# Editing a minibinder against a DeoR sensor domain

Our target is the DeoR C-terminal sensor domain-containing protein from Megamonas.

Target sequence: MVNFFFIGTDGYSSKIGFTNKDQMRAQAVRDMALQAEYVIVLTESEKFSKHSVVPLNLKDSVKIVITDNHITDIIKAELESKHIQVIIS

Starting binder: SYLIILGMALALALLIRRLNKDYGDNDEKARKAFRKAAAKLILYLGLMYGLNVSVANLVPKPIKAEDFDPNDPDVQQGAKDFEKKHKALVDAAN

This is the structural model for those sequences.
Amino acid sequence: MVNFFFIGTDGYSSKIGFTNKDQMRAQAVRDMALQAEYVIVLTESEKFSKHSVVPLNLKDSVKIVITDNHITDIIKAELESKHIQVIIS
Amino acid sequence: SYLIILGMALALALLIRRLNKDYGDNDEKARKAFRKAAAKLILYLGLMYGLNVSVANLVPKPIKAEDFDPNDPDVQQGAKDFEKKHKALVDAAN
Repeated sequence: MVNFFFIGTDGYSSKIGFTNKDQMRAQAVRDMALQAEYVIVLTESEKFSKHSVVPLNLKDSVKIVITDNHITDIIKAELESKHIQVIIS
Repeated sequence: SYLIILGMALALALLIRRLNKDYGDNDEKARKAFRKAAAKLILYLGLMYGLNVSVANLVPKPIKAEDFDPNDPDVQQGAKDFEKKHKALVDAAN
């Protein structure tokens, strides 16, 4: 059992959410997230403008996103509308 | 508890800002170094506070808490830097 699971991401889109480039890596992330009490995404804001092919499908599990101050207000509001706390450095 | 998570998240957010400021957004080597340093710091802080913490997609292979070496010099230096910069937050969490 894992209390906290910190992940990176390869991309993001409003329709799909967080995405990875590799199917096997994405499946490993999904499996580990099922064992975690809290999932935290740690990423550079550039990943929010990139779209990769494999959905991580973690929307309800992600509690916190930590990113830099280049995240757009639109994306920040979208994440907050999904009950994700956004922490900007 | 939740306050500890918020403290860790804030500290990591400040680390992200510092690395972006020092290396810029387009320096892929700096981003790789950031991800490695962040992963080590996350795992060390988890161990220090008795939290079961795992990391994925920040380094090529997922790192579970049980596989982590706390004596790694990069980890020890990261822990010192974290405590120095965020002493008030660490004290409040304790």

Every structure and outcome I describe is a computed best guess, not a measurement.

## Round 1: I42Y and V53G

Let's begin with I42Y in the binder's second helix and V53G in its strand. The starting binder has no reliable placement on the target, so I can't say what either residue touches. Engineered into it, these edits loosen predicted binding. The placement stays uncertain, leaving no contacts to explain why. We keep the start as the parent sequence, meaning our best design so far.

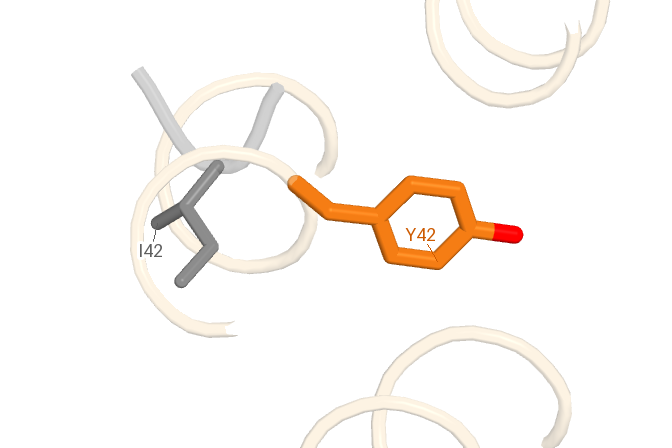
I42Y, with the old binder laid onto the new pose: the old side chain is gray, the new one orange, and target residues, none close enough here, are blue. The close-ups each come from a single predicted structure, whose polar contacts are dashed; only those that persist from model to model count as bonds in the text.

## Round 2: R17F

Next is R17F in the first helix, where the arginine's partners are likewise unknown. If I had to sum up the prediction in a word, it'd be worse. We have traded a charge for an aromatic ring, but without a trustworthy pose the cause stays open.

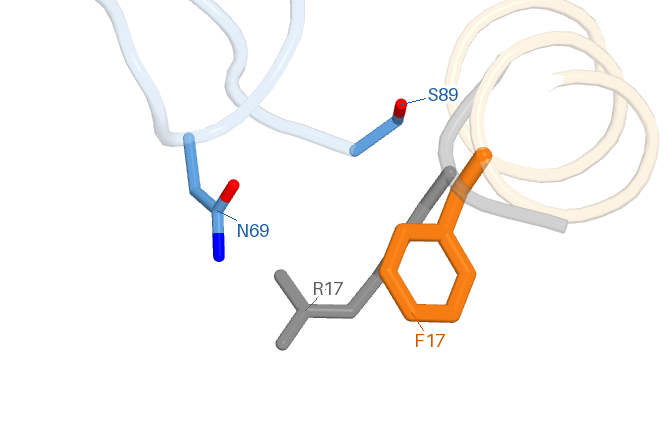
R17F with the target's Asn69 and Ser89.

## Round 3: N57F and P60Q

N57F and P60Q change two binder loop residues with no established contacts. Following these edits, the complex is predicted to be less stable. The binder still has no clear position, and I can't separate the two effects.

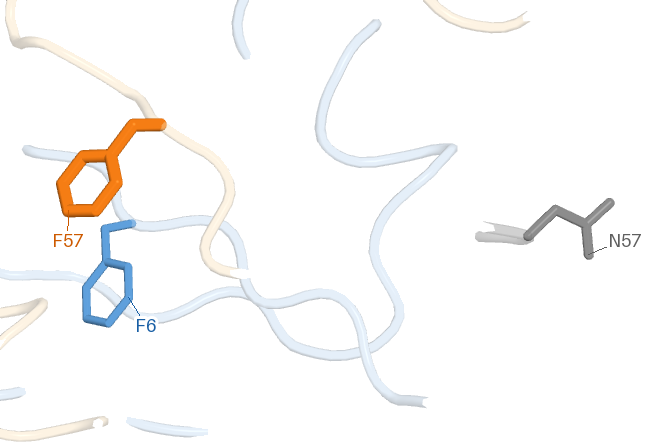
N57F with the target's Phe6, the old binder laid onto the new pose.

## Round 4: A13L

A13L enlarges an alanine in the first helix, its target neighbors unknown. Built into the parent sequence, it weakens modelled binding. Again, no dependable interface emerges to tell us why.

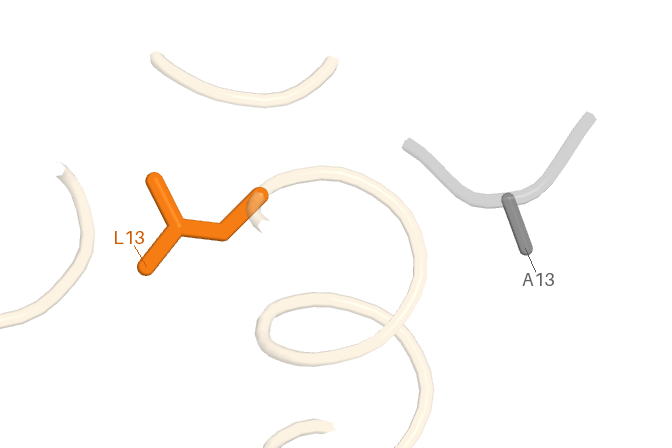
A13L, the old binder laid onto the new pose, with no target residue nearby.

## Round 5: L12Y and V53W

Now we put aromatic rings at two sites without known partners: L12Y in the first helix and V53W in the strand. In a word, the prediction is worse. The docking remains too uncertain to interpret.

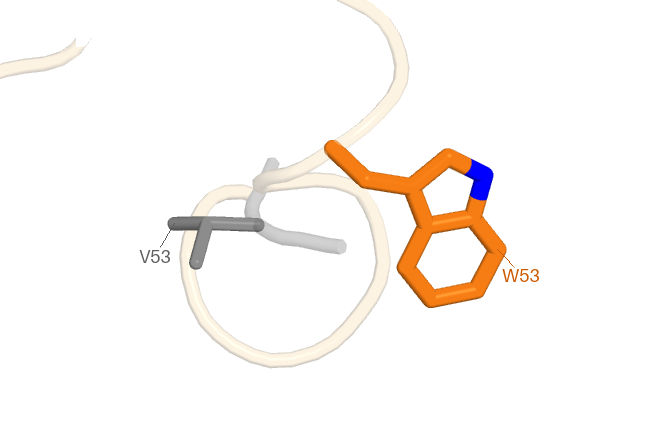
V53W, the old binder laid onto the new pose, with no target residue in range.

## Round 6: I16R and R31K

Still working from the unplaced starting binder, we make I16R in the first helix and R31K in the second. Following this pair, the complex is predicted to be far more stable, and the variant becomes the parent sequence.

Now we have a pose to read. The binder's Arg16 rests against the target's Asp68 and hydrogen-bonds to its Ser89. The binder's Lys31 lies against the target's Glu44 and forms a salt bridge with its Glu46. Positive side chains plausibly suit this acidic patch, where isoleucine offers no polar partner, but neither edit can take the credit alone.

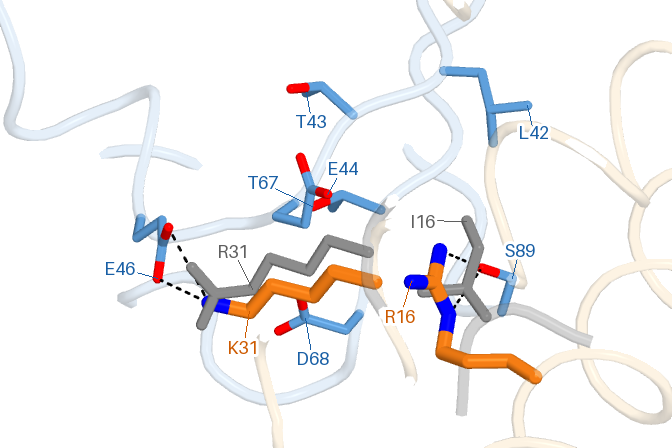
I16R and R31K with target residues including Glu44, Glu46, Asp68 and Ser89.

## Round 7: D22K and F68V

D22K sits in the first helix and F68V in a loop, and neither original residue consistently touches the target. Engineered into the parent sequence, they tighten predicted binding, so we carry both forward.

The new side chains make no lasting target contact either, although the binder's Ser1 now meets the target's Phe4. The benefit may be indirect, perhaps through the binder's charge or fold.

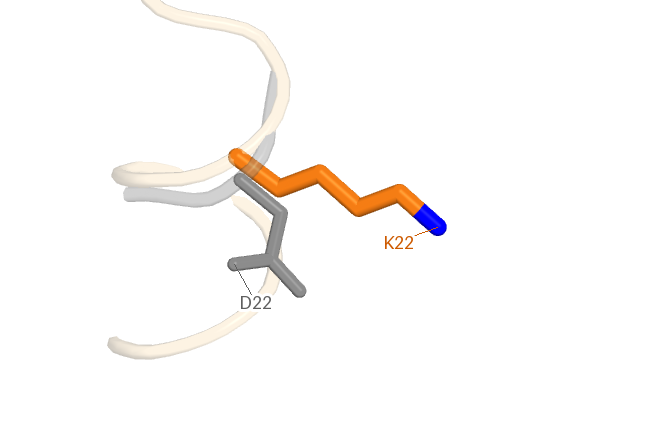
D22K, with no target residue close enough to draw.

## Round 8: N52Y and N57V

Consider two loop edits, N52Y and N57V. The binder's Asn52 hydrogen-bonds to the backbone of the target's Met1, touches its Val2 and Asn3, and pairs backbone to backbone with its Asn3 and Phe4. The binder's Asn57 touches the target's Gly8.

My short summary of the prediction: far worse. The binder loses its well-defined pose. Asparagine accommodates backbone turns that many residues resist, which could matter on either side of the strand.

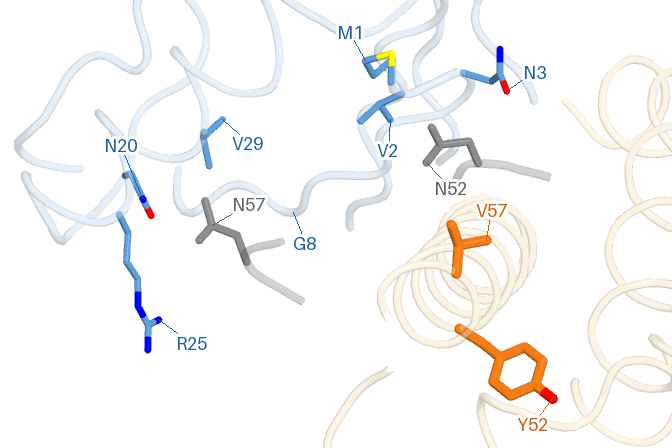
N52Y and N57V laid onto the earlier pose, with target residues including Met1, Val2, Asn3 and Gly8.

## Round 9: S1Y

S1Y changes the binder's first residue, which lies against the target's Phe4 and Tyr38. Following this edit, the modelled complex is far less stable.

Tyrosine keeps both neighbors and adds the target's Glu37. Elsewhere, the binder's Asn52 gains a backbone hydrogen bond to the target's Asn3, while the binder's Arg35 loses its packing against the target's Glu44. These shifts don't readily explain so large a drop.

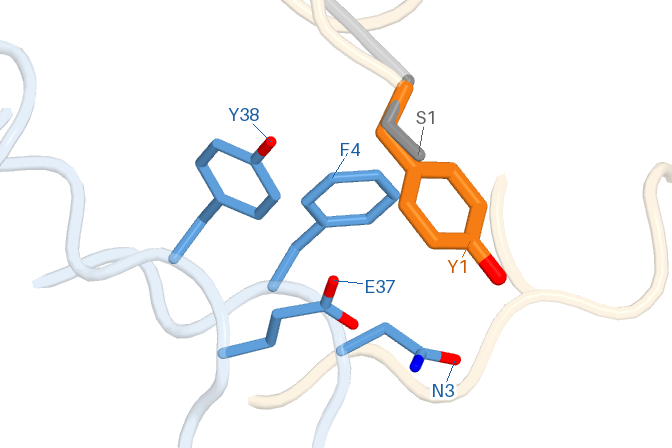
S1Y with the target's Asn3, Phe4, Glu37 and Tyr38.

## Round 10: R16H

R16H replaces the first-helix arginine that contacts the target's Asp68 and Ser89. Introduced into the parent sequence, it roughly preserves predicted binding, and we stay with arginine.

Histidine leans on the target's Ser89 and keeps that hydrogen bond, while contacts earlier in the helix reshuffle. I infer that a polar partner may be enough here, without arginine's full reach and charge.

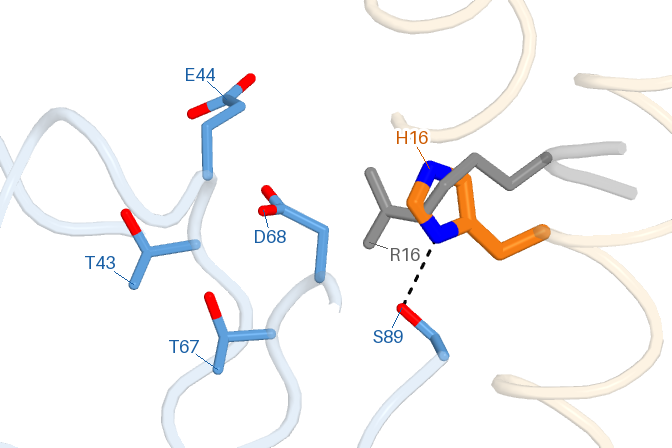
R16H with the target's Thr43, Glu44, Thr67, Asp68 and Ser89.

## Round 11: Y2S and L6V

Y2S and L6V shrink two first-helix residues. The tyrosine touches and hydrogen-bonds to the target's Gln85, and the leucine sits against its Ile87. If I had to pick a word for the prediction, it'd be neutral, so neither edit stays.

Serine has no regular target partner, and valine only grazes the target's Gln85 and Ile87. Apparently the original contacts contribute little in this background.

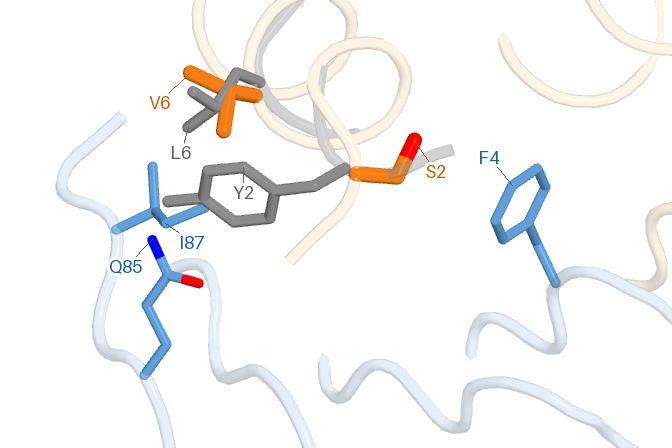
Y2S and L6V with the target's Phe4, Gln85 and Ile87.

## Round 12: I5A

I5A trims a first-helix isoleucine nestled among the target's Phe4, Tyr38, Ile40 and Ile64. Following the edit, the complex is computed to be more stable, and we adopt it.

Of those target residues, alanine retains Phe4 and Tyr38. The binder's Tyr2 gains packing and a backbone hydrogen bond with the target's Tyr38, and the binder's Leu6 reaches the target's Gln85, though some other contacts lapse. Perhaps the smaller side chain lets the helix settle more comfortably.

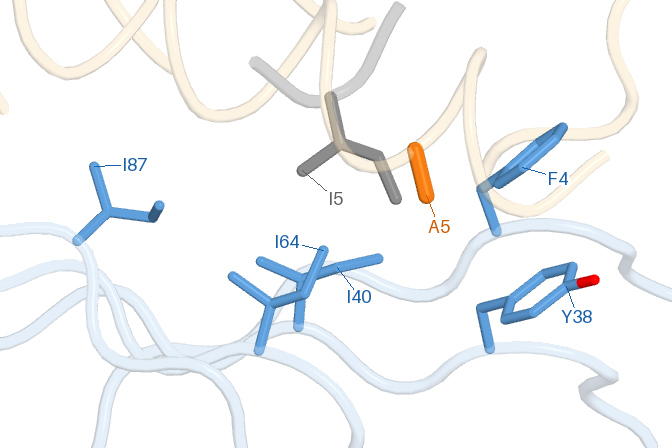
I5A with the target's Phe4, Tyr38, Ile40, Ile64 and Ile87.

## Round 13: M8G and L58D

M8G removes a first-helix methionine lying against the target's Phe4 and Phe6, while L58D replaces a loop leucine touching the target's Leu42. Engineered into the parent sequence, they greatly loosen predicted binding.

Glycine holds no steady contact, and aspartate forms a salt bridge with the target's Arg25. Among other losses, the backbone hydrogen bond between the binder's Ala56 and the target's Gly8 disappears. The salt bridge probably can't repay the missing hydrophobic packing, and glycine may also weaken the helix.

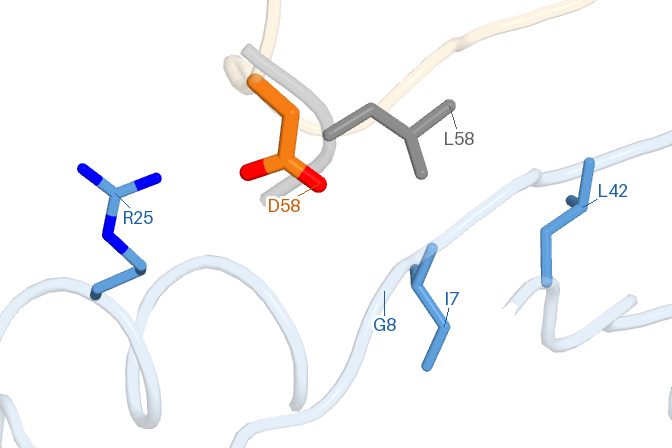
L58D with the target's Ile7, Gly8, Arg25 and Leu42.

## Round 14: L14A

L14A shortens a first-helix leucine with no persistent target contact. In a word, the prediction is neutral, and the parent sequence stands. Alanine doesn't engage the target either, which likely explains the tolerance.

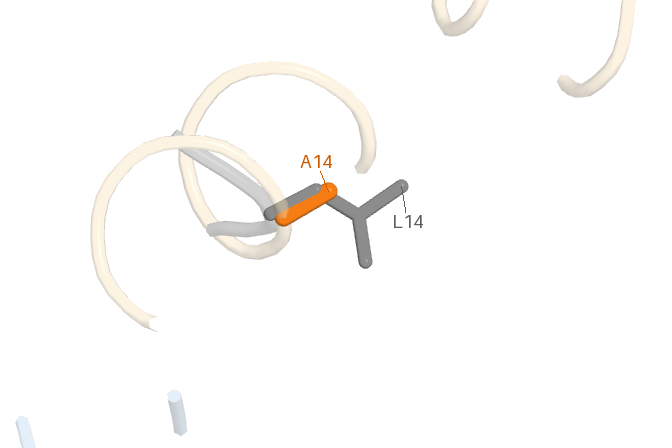
L14A, with no target residue near enough to show.

## Round 15: L12Y and L58F

L12Y changes a first-helix leucine touching the target's Phe6 and Ile66, and L58F changes the loop leucine beside the target's Leu42. With both in place, the complex is predicted to be less stable.

On the target, tyrosine keeps Ile66 but trades Phe6 for Leu42, which the new phenylalanine also touches. The binder gains contacts around its strand, while its Arg16 and Arg17 lose some. The larger rings may nudge the helix out of position, though either could be responsible.

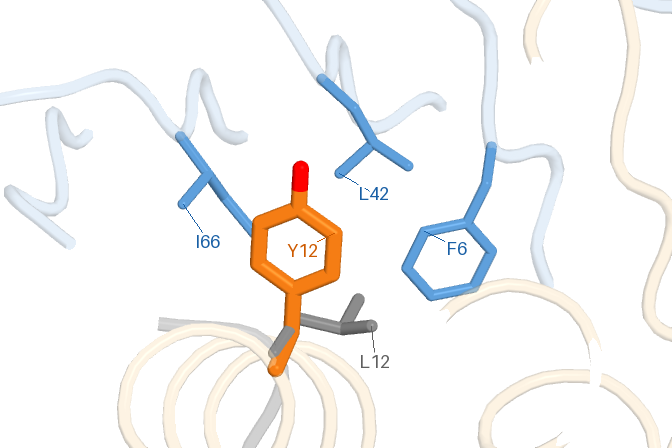
L12Y with the target's Phe6, Leu42 and Ile66.

## Round 16: R17N and N52M

R17N replaces a first-helix arginine that hydrogen-bonds to the backbone of the target's Ile88 and touches its Ser89. N52M replaces the loop asparagine beside the target's Val2, Asn3 and Phe4. Built into the parent sequence, the pair sharply weakens predicted binding.

No reliable pose survives. That echoes round 8 and casts suspicion on losing the binder's Asn52, although neither round isolates it.

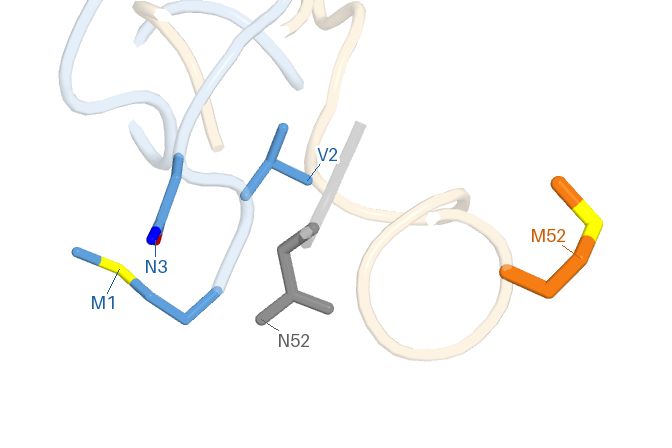
N52M laid onto the earlier pose, with the target's Met1, Val2 and Asn3.

## What this target wants

Our best design comes from round 12. It carries I5A, I16R, D22K, R31K and F68V, and is predicted to bind far better than the start.

Final binder: SYLIALGMALALALLRRRLNKKYGDNDEKAKKAFRKAAAKLILYLGLMYGLNVSVANLVPKPIKAEDVDPNDPDVQQGAKDFEKKHKALVDAAN

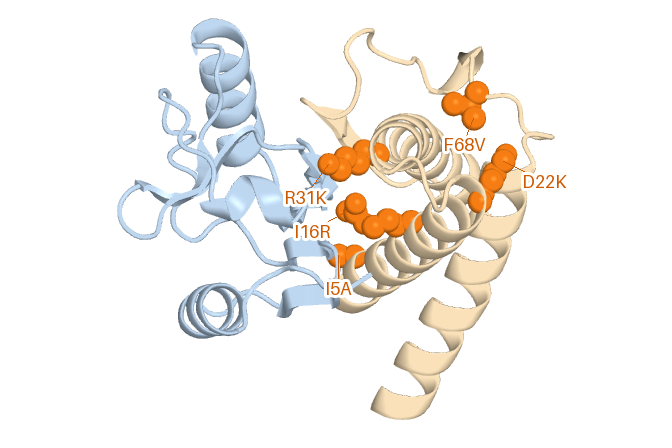
The final complex, with the target pale blue, the binder pale orange and side chains that differ from the start as orange spheres.

So what do the predictions favor? First, a helix with a well-fitted hydrophobic face. The binder's Ile4, Ala5, Met8, Ala9 and Leu12 cover the target's Phe4, Phe6, Tyr38, Ile64 and Ile66, with alanine preferred over isoleucine at position 5. The binder's Phe34 and Leu58 extend the packing to the target's Leu42.

Second, they favor backbone pairing. The binder's Asn52, Ser54 and Ala56 hydrogen-bond along the target from Asn3 to Gly8, and the binder's flanking Asn52 and Asn57 look worth preserving.

Third, they favor matching polar groups. Arginine or histidine at binder position 16 reaches the target's Ser89, and the binder's Arg17 bonds to the target's Ile88 backbone. The binder's positive Lys31 and Arg35 meet the target's Glu46 and Glu44.

The predictions disfavor tyrosine at binder position 1. On the weaker evidence of paired edits, they also discourage replacing those flanking asparagines, stripping hydrophobic side chains from positions 8 and 58, or putting aromatic rings at 12 and 58. On this surface, fit appears to matter more than bulk.